# Reading a minibinder interface on a Campylobacter rhodanese-like protein

The starting design is an 89-residue minibinder that lays two helices against its target, a rhodanese-like domain-containing protein from an unclassified Campylobacter.

Target sequence: MPKINFNEIKSIEITKQNAENFEQLIDIRTPYEWNETGVIKGAKLVYFYDNDRVFNPKFLEEILAVVDVNKPVALICRRGVRSLMGAEILASSGLFKEIINLSGGMSKLLFEGYETQEIEKP

Starting binder: MEEEEDREERIESLEDALEDFIMDLRFLIILFRRKVREVLEEIMELAREGDPGSREEIIELIKMLIKEARRFVERAVEIFEEFEEDINQ

Modelled complex:
């Protein structure tokens, strides 16, 4: 086996029926987007780009702090583009057993009428 | 007056969509370039060592690059399509 091994990325289409079935779900949208729409119940929030379009330099570190790398980790964004790029970062680390990109994103889920949870502050 | 404000809003909306598009595409290219560099470095190392089985390991690395190239194209198309959707709003 070569020393380099990029993790594989699985794509699963998000639906109203499966949205709460992902034990380790990360919403990587901007904080503005989280406030605008709400989030999937139980989602962890780790932004990929901030509100000023600046990449989060601690993206991988922050995800590692809130997940078990031996369990599936699912990423969601607005339409599936940022979550694919986020999944590529995770895959390149070689640290994750299973990486899931949720295709269709929050746009599809909201169109289907999923009732999001407002983000809370302490 | 209202037409000028609408024009300014369309320009700002287009600029925002363009900035998102450029940022996403630039990021995708950076990630792809890094992956290619890492794989090429390993190929070079294997070639220098010349151990039995190095040829087959290099072939597997080339297959990895082919797979990554296909993924790169798919992701780029998705970025282009997102931009198209954004400017049609």

The binder's first helix brings acidic residues to the target's Arg53, sets Phe27 in a hydrophobic patch, and reaches the target's N-terminal loop with Glu42. The second helix also meets that loop, then passes the target's Leu84 and Glu88 and ends beside its Arg78 and Arg79.

Every structure and outcome here comes from computer prediction and scoring of the interface, not from measurement. Each candidate makes substitutions in the binder and is compared with the parent sequence, the best design up to that point.

## Glu82Gln

The binder's Glu82 forms a salt bridge with the target's Arg78 and rests against Arg79. What happens if it keeps its shape but loses its charge?

The calculation finds little difference, and the parent sequence stays. Gln82 gives up the bridge but touches the target's Arg79 and Val81, which suggests that this charge pair is dispensable.

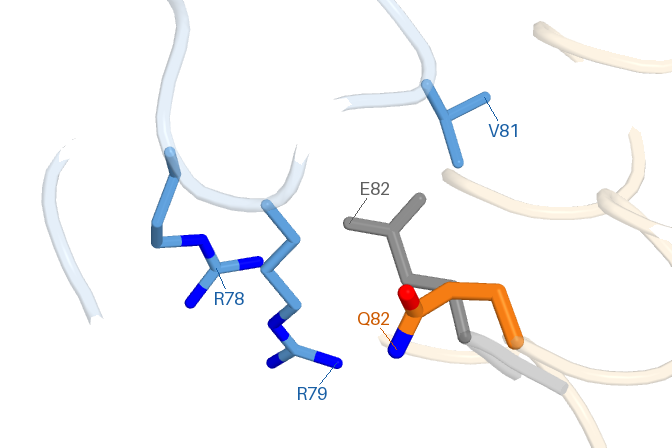
Glu82Gln beside the target's Arg78, Arg79 and Val81, with the old side chain gray, the new one orange and target residues blue. Dashes in these pictures mark polar contacts in a single prediction; the text counts only contacts that most of the models share.

## Glu42Trp

Glu42 lies along the target's Pro2, Lys3 and Ile4, hydrogen bonding to the backbone of the last two. Can a broad aromatic ring take its place?

The candidate is disfavored by the calculation, which cannot place it reliably on the target. Tryptophan is bulky and cannot accept hydrogen bonds as a carboxylate does, so the link to the loop's backbone is probably lost.

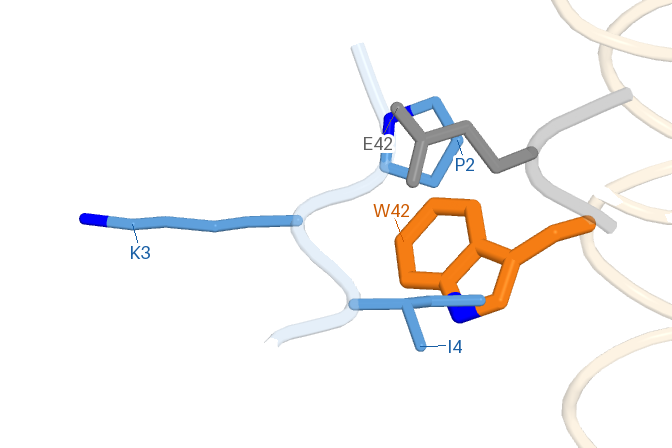
Glu42Trp with the target's Pro2, Lys3 and Ile4.

## Lys35Pro + Glu45Lys

Lys35 touches the target's Phe6 and pairs with its Glu88, while Glu45 pairs with the target's Lys3. How do proline and a reversed charge fare here?

They come out behind in the prediction, with no dependable binding geometry. Neither salt bridge can survive, and Lys45 might repel the target's Lys3, but the two effects cannot be separated.

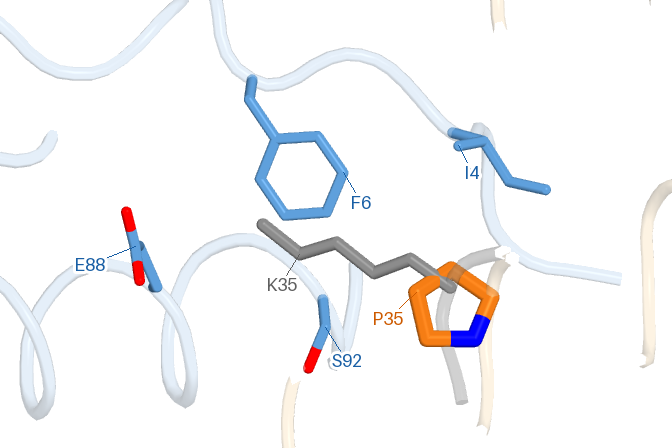
Lys35Pro near the target's Ile4, Phe6, Glu88 and Ser92.

## Leu31Phe + Glu85Val

Leu31 only grazes the target's Met85, Glu88 and Ile89, and the binder's Glu85 forms a salt bridge with the target's Arg79. What do a larger ring and a small hydrophobic group bring?

The pair is inferior by the score, and its placement is uncertain. Phenylalanine may crowd the target's helix, though valine could also contribute.

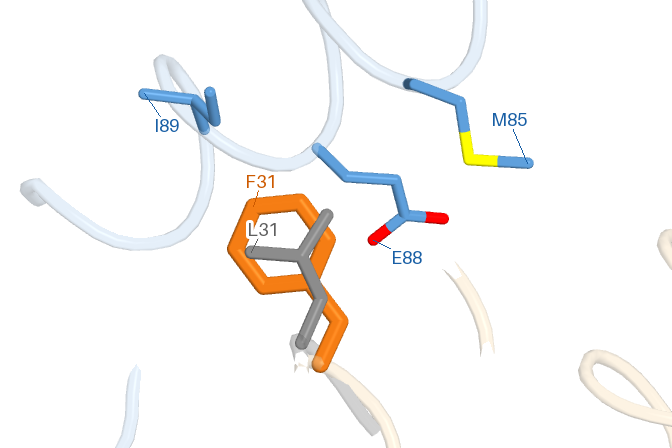
Leu31Phe facing the target's Met85, Glu88 and Ile89.

## Phe27Leu + Glu42Val

Phe27 nestles among the target's Phe48, Phe55, Met85 and Ile89, and Glu42 holds the N-terminal backbone. Will smaller aliphatic side chains serve?

The calculation disfavors this candidate and finds no convincing arrangement for the complex. Valine, like tryptophan, cannot reproduce the hydrogen bonds of Glu42, which may be explanation enough. Leucine's own effect is unknown.

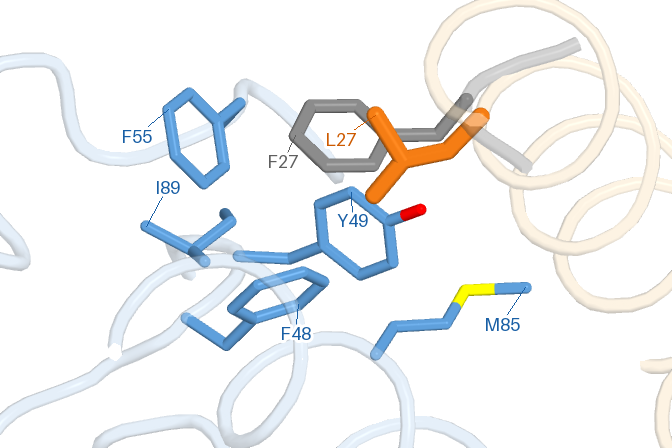
Phe27Leu among the target's Phe48, Tyr49, Phe55, Met85 and Ile89.

## Lys35Arg

Lys35 reaches both Phe6 and Glu88 on the target. Is another positive side chain interchangeable with it?

Arginine comes out behind, and the prediction cannot settle how the binder sits. Its broad guanidinium group may fit poorly, but there are no reliable contacts to confirm that.

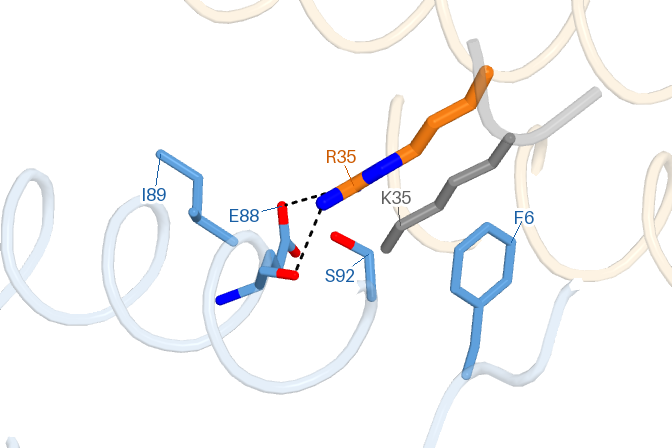
Lys35Arg with the target's Phe6, Glu88, Ile89 and Ser92.

## Glu19Leu

Glu19 both leans on the target's Arg53 and forms a salt bridge with it. What does leucine change?

The candidate is about level by the score and is not adopted. Leu19 still rests against Arg53, and the binder's Asp16 and Asp20 keep their bridges to it, probably making another acid unnecessary.

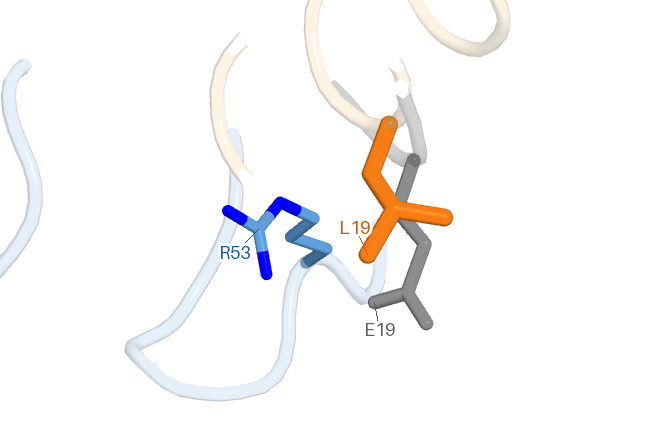
Glu19Leu next to the target's Arg53.

## Glu85His

The binder's Glu85 pairs with the target's Arg79. How does histidine compare?

The prediction hardly moves, so the parent sequence stands. His85 hydrogen bonds to Arg79, apparently an adequate replacement for the salt bridge.

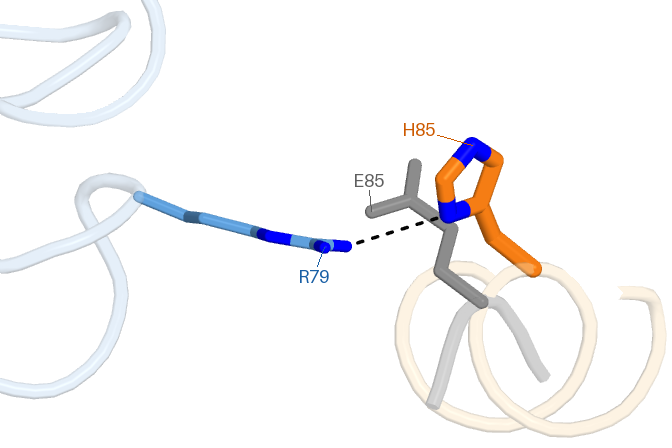
Glu85His next to the target's Arg79.

## Leu61Lys + Arg75Lys

Leu61 touches the target's Pro2, while Arg75 lies against the target's Leu84 and Glu88 and forms a salt bridge with the latter. What if both become lysine?

The result is inferior by the score, without a trustworthy model of the complex. A charged group may be a poor partner for the nonpolar ring of Pro2, although either substitution could be responsible.

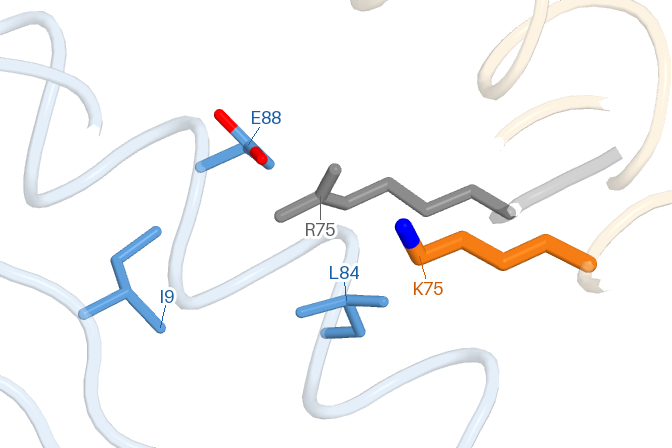
Arg75Lys near the target's Ile9, Leu84 and Glu88.

## Asp24Trp + Arg34Asn

Asp24 hydrogen bonds to the target's Tyr49 and touches its Val81 and Met85. Arg34 has no lasting contact with the target. How are tryptophan and asparagine received?

This candidate is disfavored, and its position on the target is left unresolved. Position 24 is the likelier cause, since a large ring replaces a small hydrogen-bonding group within the interface, but it is not tested alone.

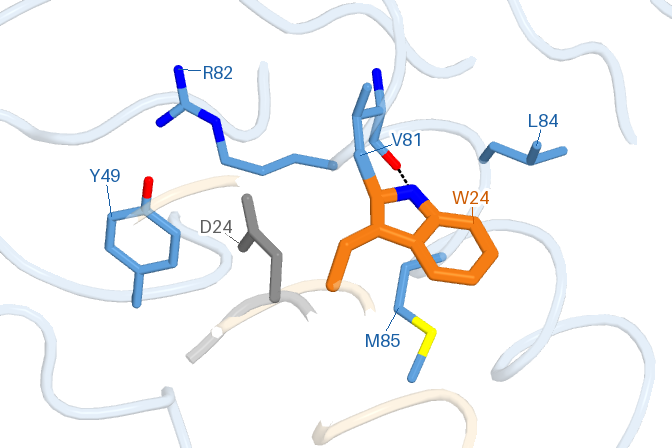
Asp24Trp with the target's Tyr49, Val81, Arg82, Leu84 and Met85.

## Arg75Val

Arg75 spans the target's Leu84 and Glu88, pairing with the acid. What follows when it shrinks to valine?

The candidate comes out far ahead in the prediction and becomes the parent sequence. Val75 keeps the contact with Leu84 and loses Glu88, while the binder's Arg71 now meets the target's Ile9. A compact hydrophobic group seems to suit the surface of Leu84 better than a long charged one, even at the price of a salt bridge.

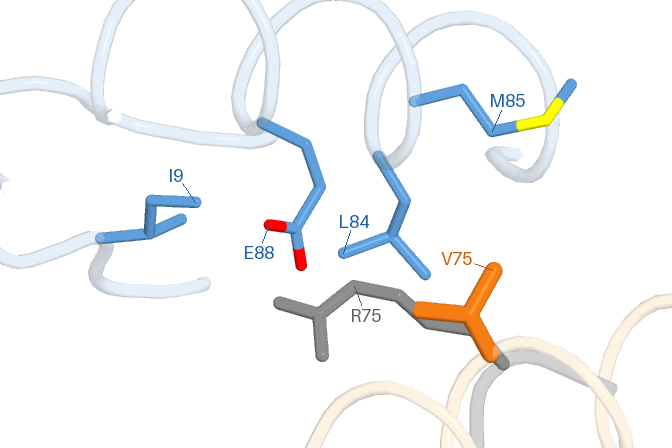
Arg75Val with the target's Ile9, Leu84, Met85 and Glu88.

## Glu42Phe + Glu57Arg

In the new parent sequence, Glu42 still bonds to the backbone of the target's Lys3 and Ile4. Glu57 bonds to the backbone of the target's Met1 and touches Met1 and Pro2. Can phenylalanine and arginine do these jobs?

They are inferior by the score. Phe42 touches Pro2 and Ile4 without hydrogen bonding, and Arg57 finds no stable partner. Losing the backbone bonds at both positions probably loosens the hold on this loop.

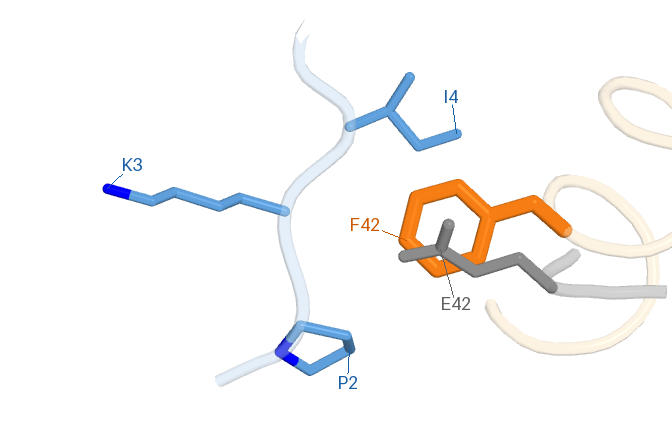
Glu42Phe along the target's Pro2, Lys3 and Ile4.

## Glu19Tyr + Leu61Arg

Glu19 pairs with the target's Arg53, and Leu61 sits against its Pro2. What comes of placing tyrosine and arginine there?

The calculation strongly disfavors the combination. Tyr19 stays against Arg53, but Arg61 scarcely reaches Pro2 and Lys3, and the binder's Asp16 loses its bridge to Arg53. Leucine was tolerated at 19 and both candidates with a positive charge at 61 fell behind, so suspicion leans toward 61 without clearing tyrosine.

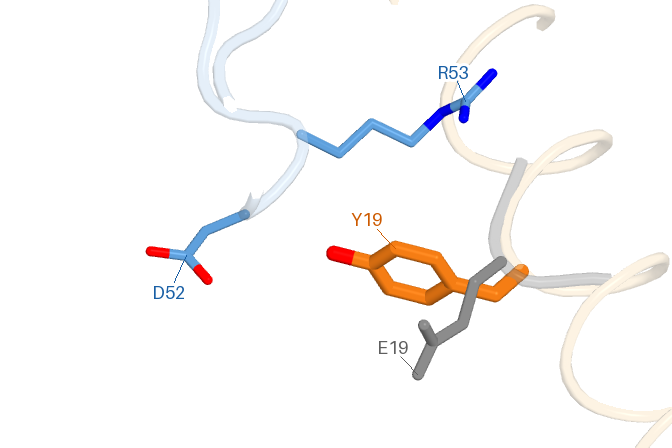
Glu19Tyr beside the target's Asp52 and Arg53.

## Met23Ala + Phe27Met

Met23 rests on the target's Tyr49 and Arg53, and Phe27 occupies the hydrophobic patch one turn along. What happens when the first is shortened and the second made flexible?

The pair is favored by the calculation and carried forward. Met27 keeps the target's Phe48, Phe55 and Met85, though not Ile89. Ala23 touches Tyr49, and new backbone hydrogen bonds link the binder's Ala23 and Asp24 to Tyr49 and its Asp16 to Arg53. Less bulk may let the helix settle closer, but the credit belongs to the pair.

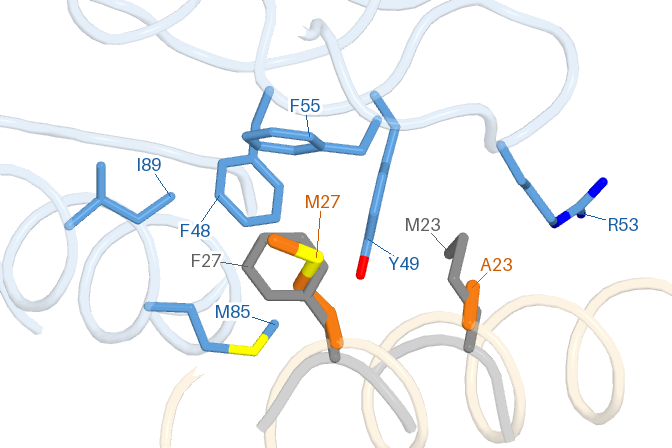
Met23Ala + Phe27Met with the target's Phe48, Tyr49, Arg53, Phe55, Met85 and Ile89.

## Lys35Pro

Lys35 now touches the target's Phe6 and Ser92 and pairs with Glu88. How does proline fare by itself in this parent sequence?

It is roughly even by the score and is not kept. Pro35 retains Phe6 and Ser92, and the binder's Phe32 picks up a contact with Glu88, perhaps offsetting the lost bridge. Proline usually strains a helix, so the tolerance is surprising. It hints that Glu45Lys hurt the earlier pair, though the parent sequence has changed since then.

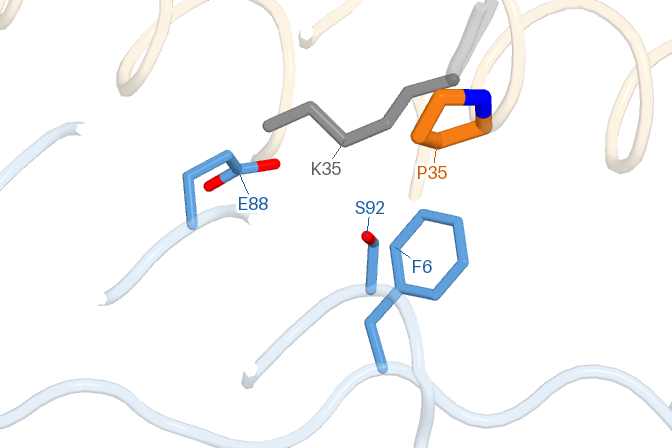
Lys35Pro with the target's Phe6, Glu88 and Ser92.

## Leu31Ile

Leu31 now sits against the target's Met85 and Ile89. Does moving the branch point of its side chain matter?

Isoleucine is superior by the score and joins the parent sequence. It keeps the same partners, while the binder's Met27 gains the target's Tyr49 and its Phe32 gains Glu88. With size and hydrophobicity unchanged, a better-fitting shape is the likely reason.

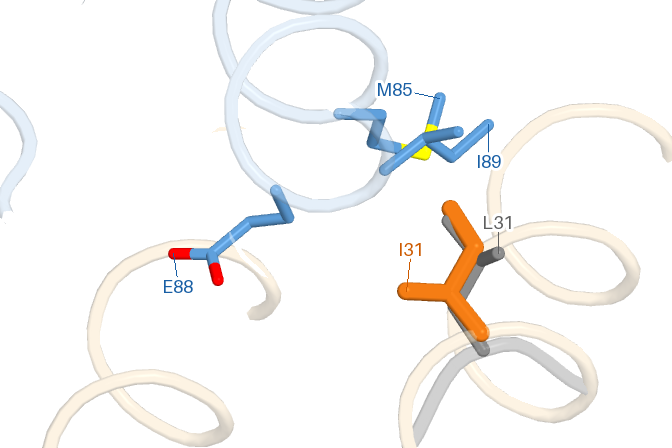
Leu31Ile against the target's Met85, Glu88 and Ile89.

## Glu68Tyr + Asp86Ile

Glu68 touches the target's Phe6 but lies near the like charge of its Glu88. Asp86 pairs with the target's Arg79. What is the effect of replacing both acids?

The candidate falls far behind in the prediction. Tyr68 leaves Phe6 and only brushes Glu88 and Ser92, while Ile86 makes little contact with Arg78 or Arg79. The binder's Val39 also loses Phe6, and Lys35 its salt bridge. These losses seem to outweigh any relief of repulsion, with neither substitution isolated.

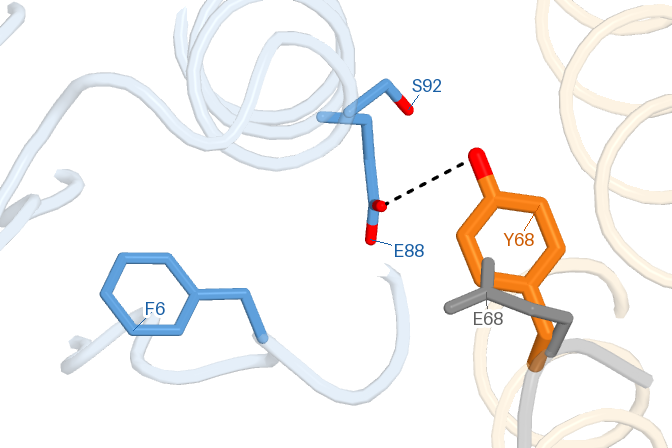
Glu68Tyr near the target's Phe6, Glu88 and Ser92.

## Lys35Leu

Lys35 again contacts the target's Phe6, Ser92 and Glu88. How does leucine do at this partly aromatic site?

It is disfavored by the calculation. Leu35 keeps only Phe6, and the binder's Phe32 loses Glu88. Charge alone cannot explain position 35, since arginine fell behind and proline held level. Shape may matter more, as lysine and proline both reach Ser92.

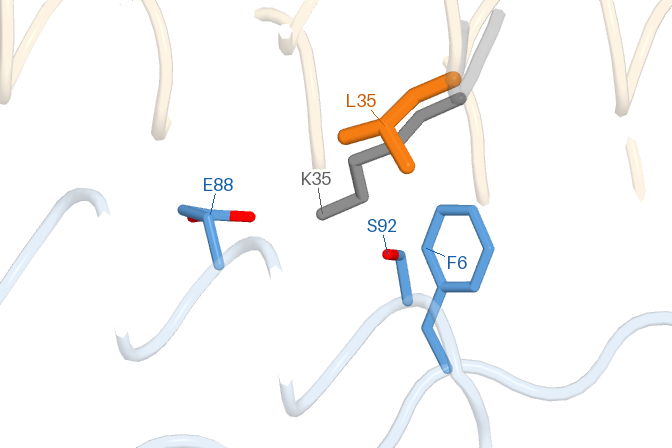
Lys35Leu with the target's Phe6, Glu88 and Ser92.

## Glu19Gln + Ala23Val

Glu19 pairs with the target's Arg53, while Ala23 touches Arg53 and Tyr49 and makes a backbone hydrogen bond to the tyrosine. What do a neutral amide and a little more bulk do?

The prediction is essentially unchanged, and the parent sequence is retained. Gln19 hydrogen bonds to Arg53, and Val23 touches both target residues. The backbone bonds involving the binder's positions 16, 23 and 24 disappear, so those bonds may not be the whole reason for the earlier gain.

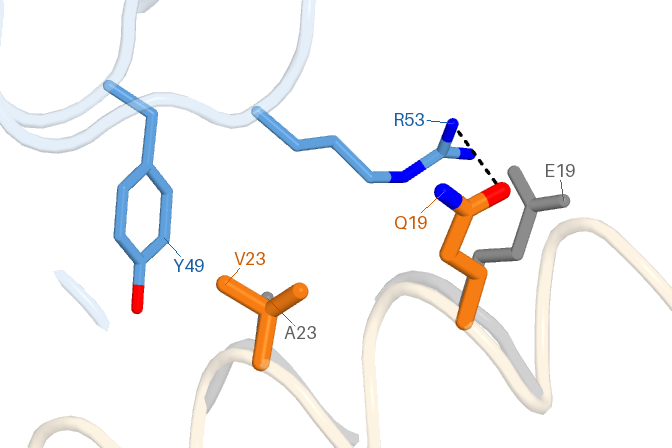
Glu19Gln + Ala23Val beside the target's Tyr49 and Arg53.

## Met23Ala + Phe27Met + Leu31Ile + Arg75Val

The best design overall carries these four substitutions. It is far superior to the start by the score, and its interface is predicted with confidence.

Final binder: MEEEEDREERIESLEDALEDFIADLRMLIIIFRRKVREVLEEIMELAREGDPGSREEIIELIKMLIKEARRFVEVAVEIFEEFEEDINQ

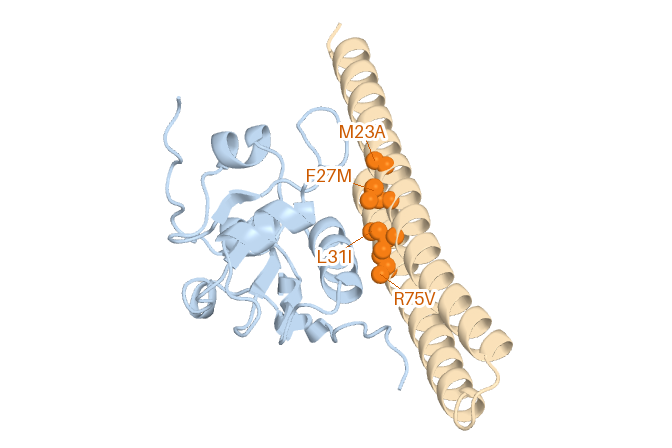
The whole final complex, with the target pale blue, the binder pale orange and side chains that differ from the start as orange spheres.

For this target, the predictions favor modestly sized hydrophobic side chains at the center of the interface. Valine at binder position 75, against the target's Leu84, gives the largest gain. Isoleucine at 31 suits the target's Met85 and Ile89, and alanine at 23 together with methionine at 27 suits the surface formed by its Phe48, Tyr49 and Phe55.

Around that center, the predictions favor keeping the binder's Glu42 and Glu57 on the target's N-terminal backbone, Leu61 on its Pro2, Asp24 on its Tyr49, and Lys35 between its Phe6, Glu88 and Ser92. The binder's Glu45, Glu68 and Asp86 are also worth keeping, though each was changed only in a pair. The acids at 19, 82 and 85 can individually give way to neutral residues that maintain contact.

The calculation disfavors tryptophan at 42 and arginine or leucine at 35. On the weaker evidence of paired substitutions, it also argues against other hydrophobic residues at 42, large rings at 24, 31 and 68, and positive charges at 45, 57 and 61, near the target's N-terminus.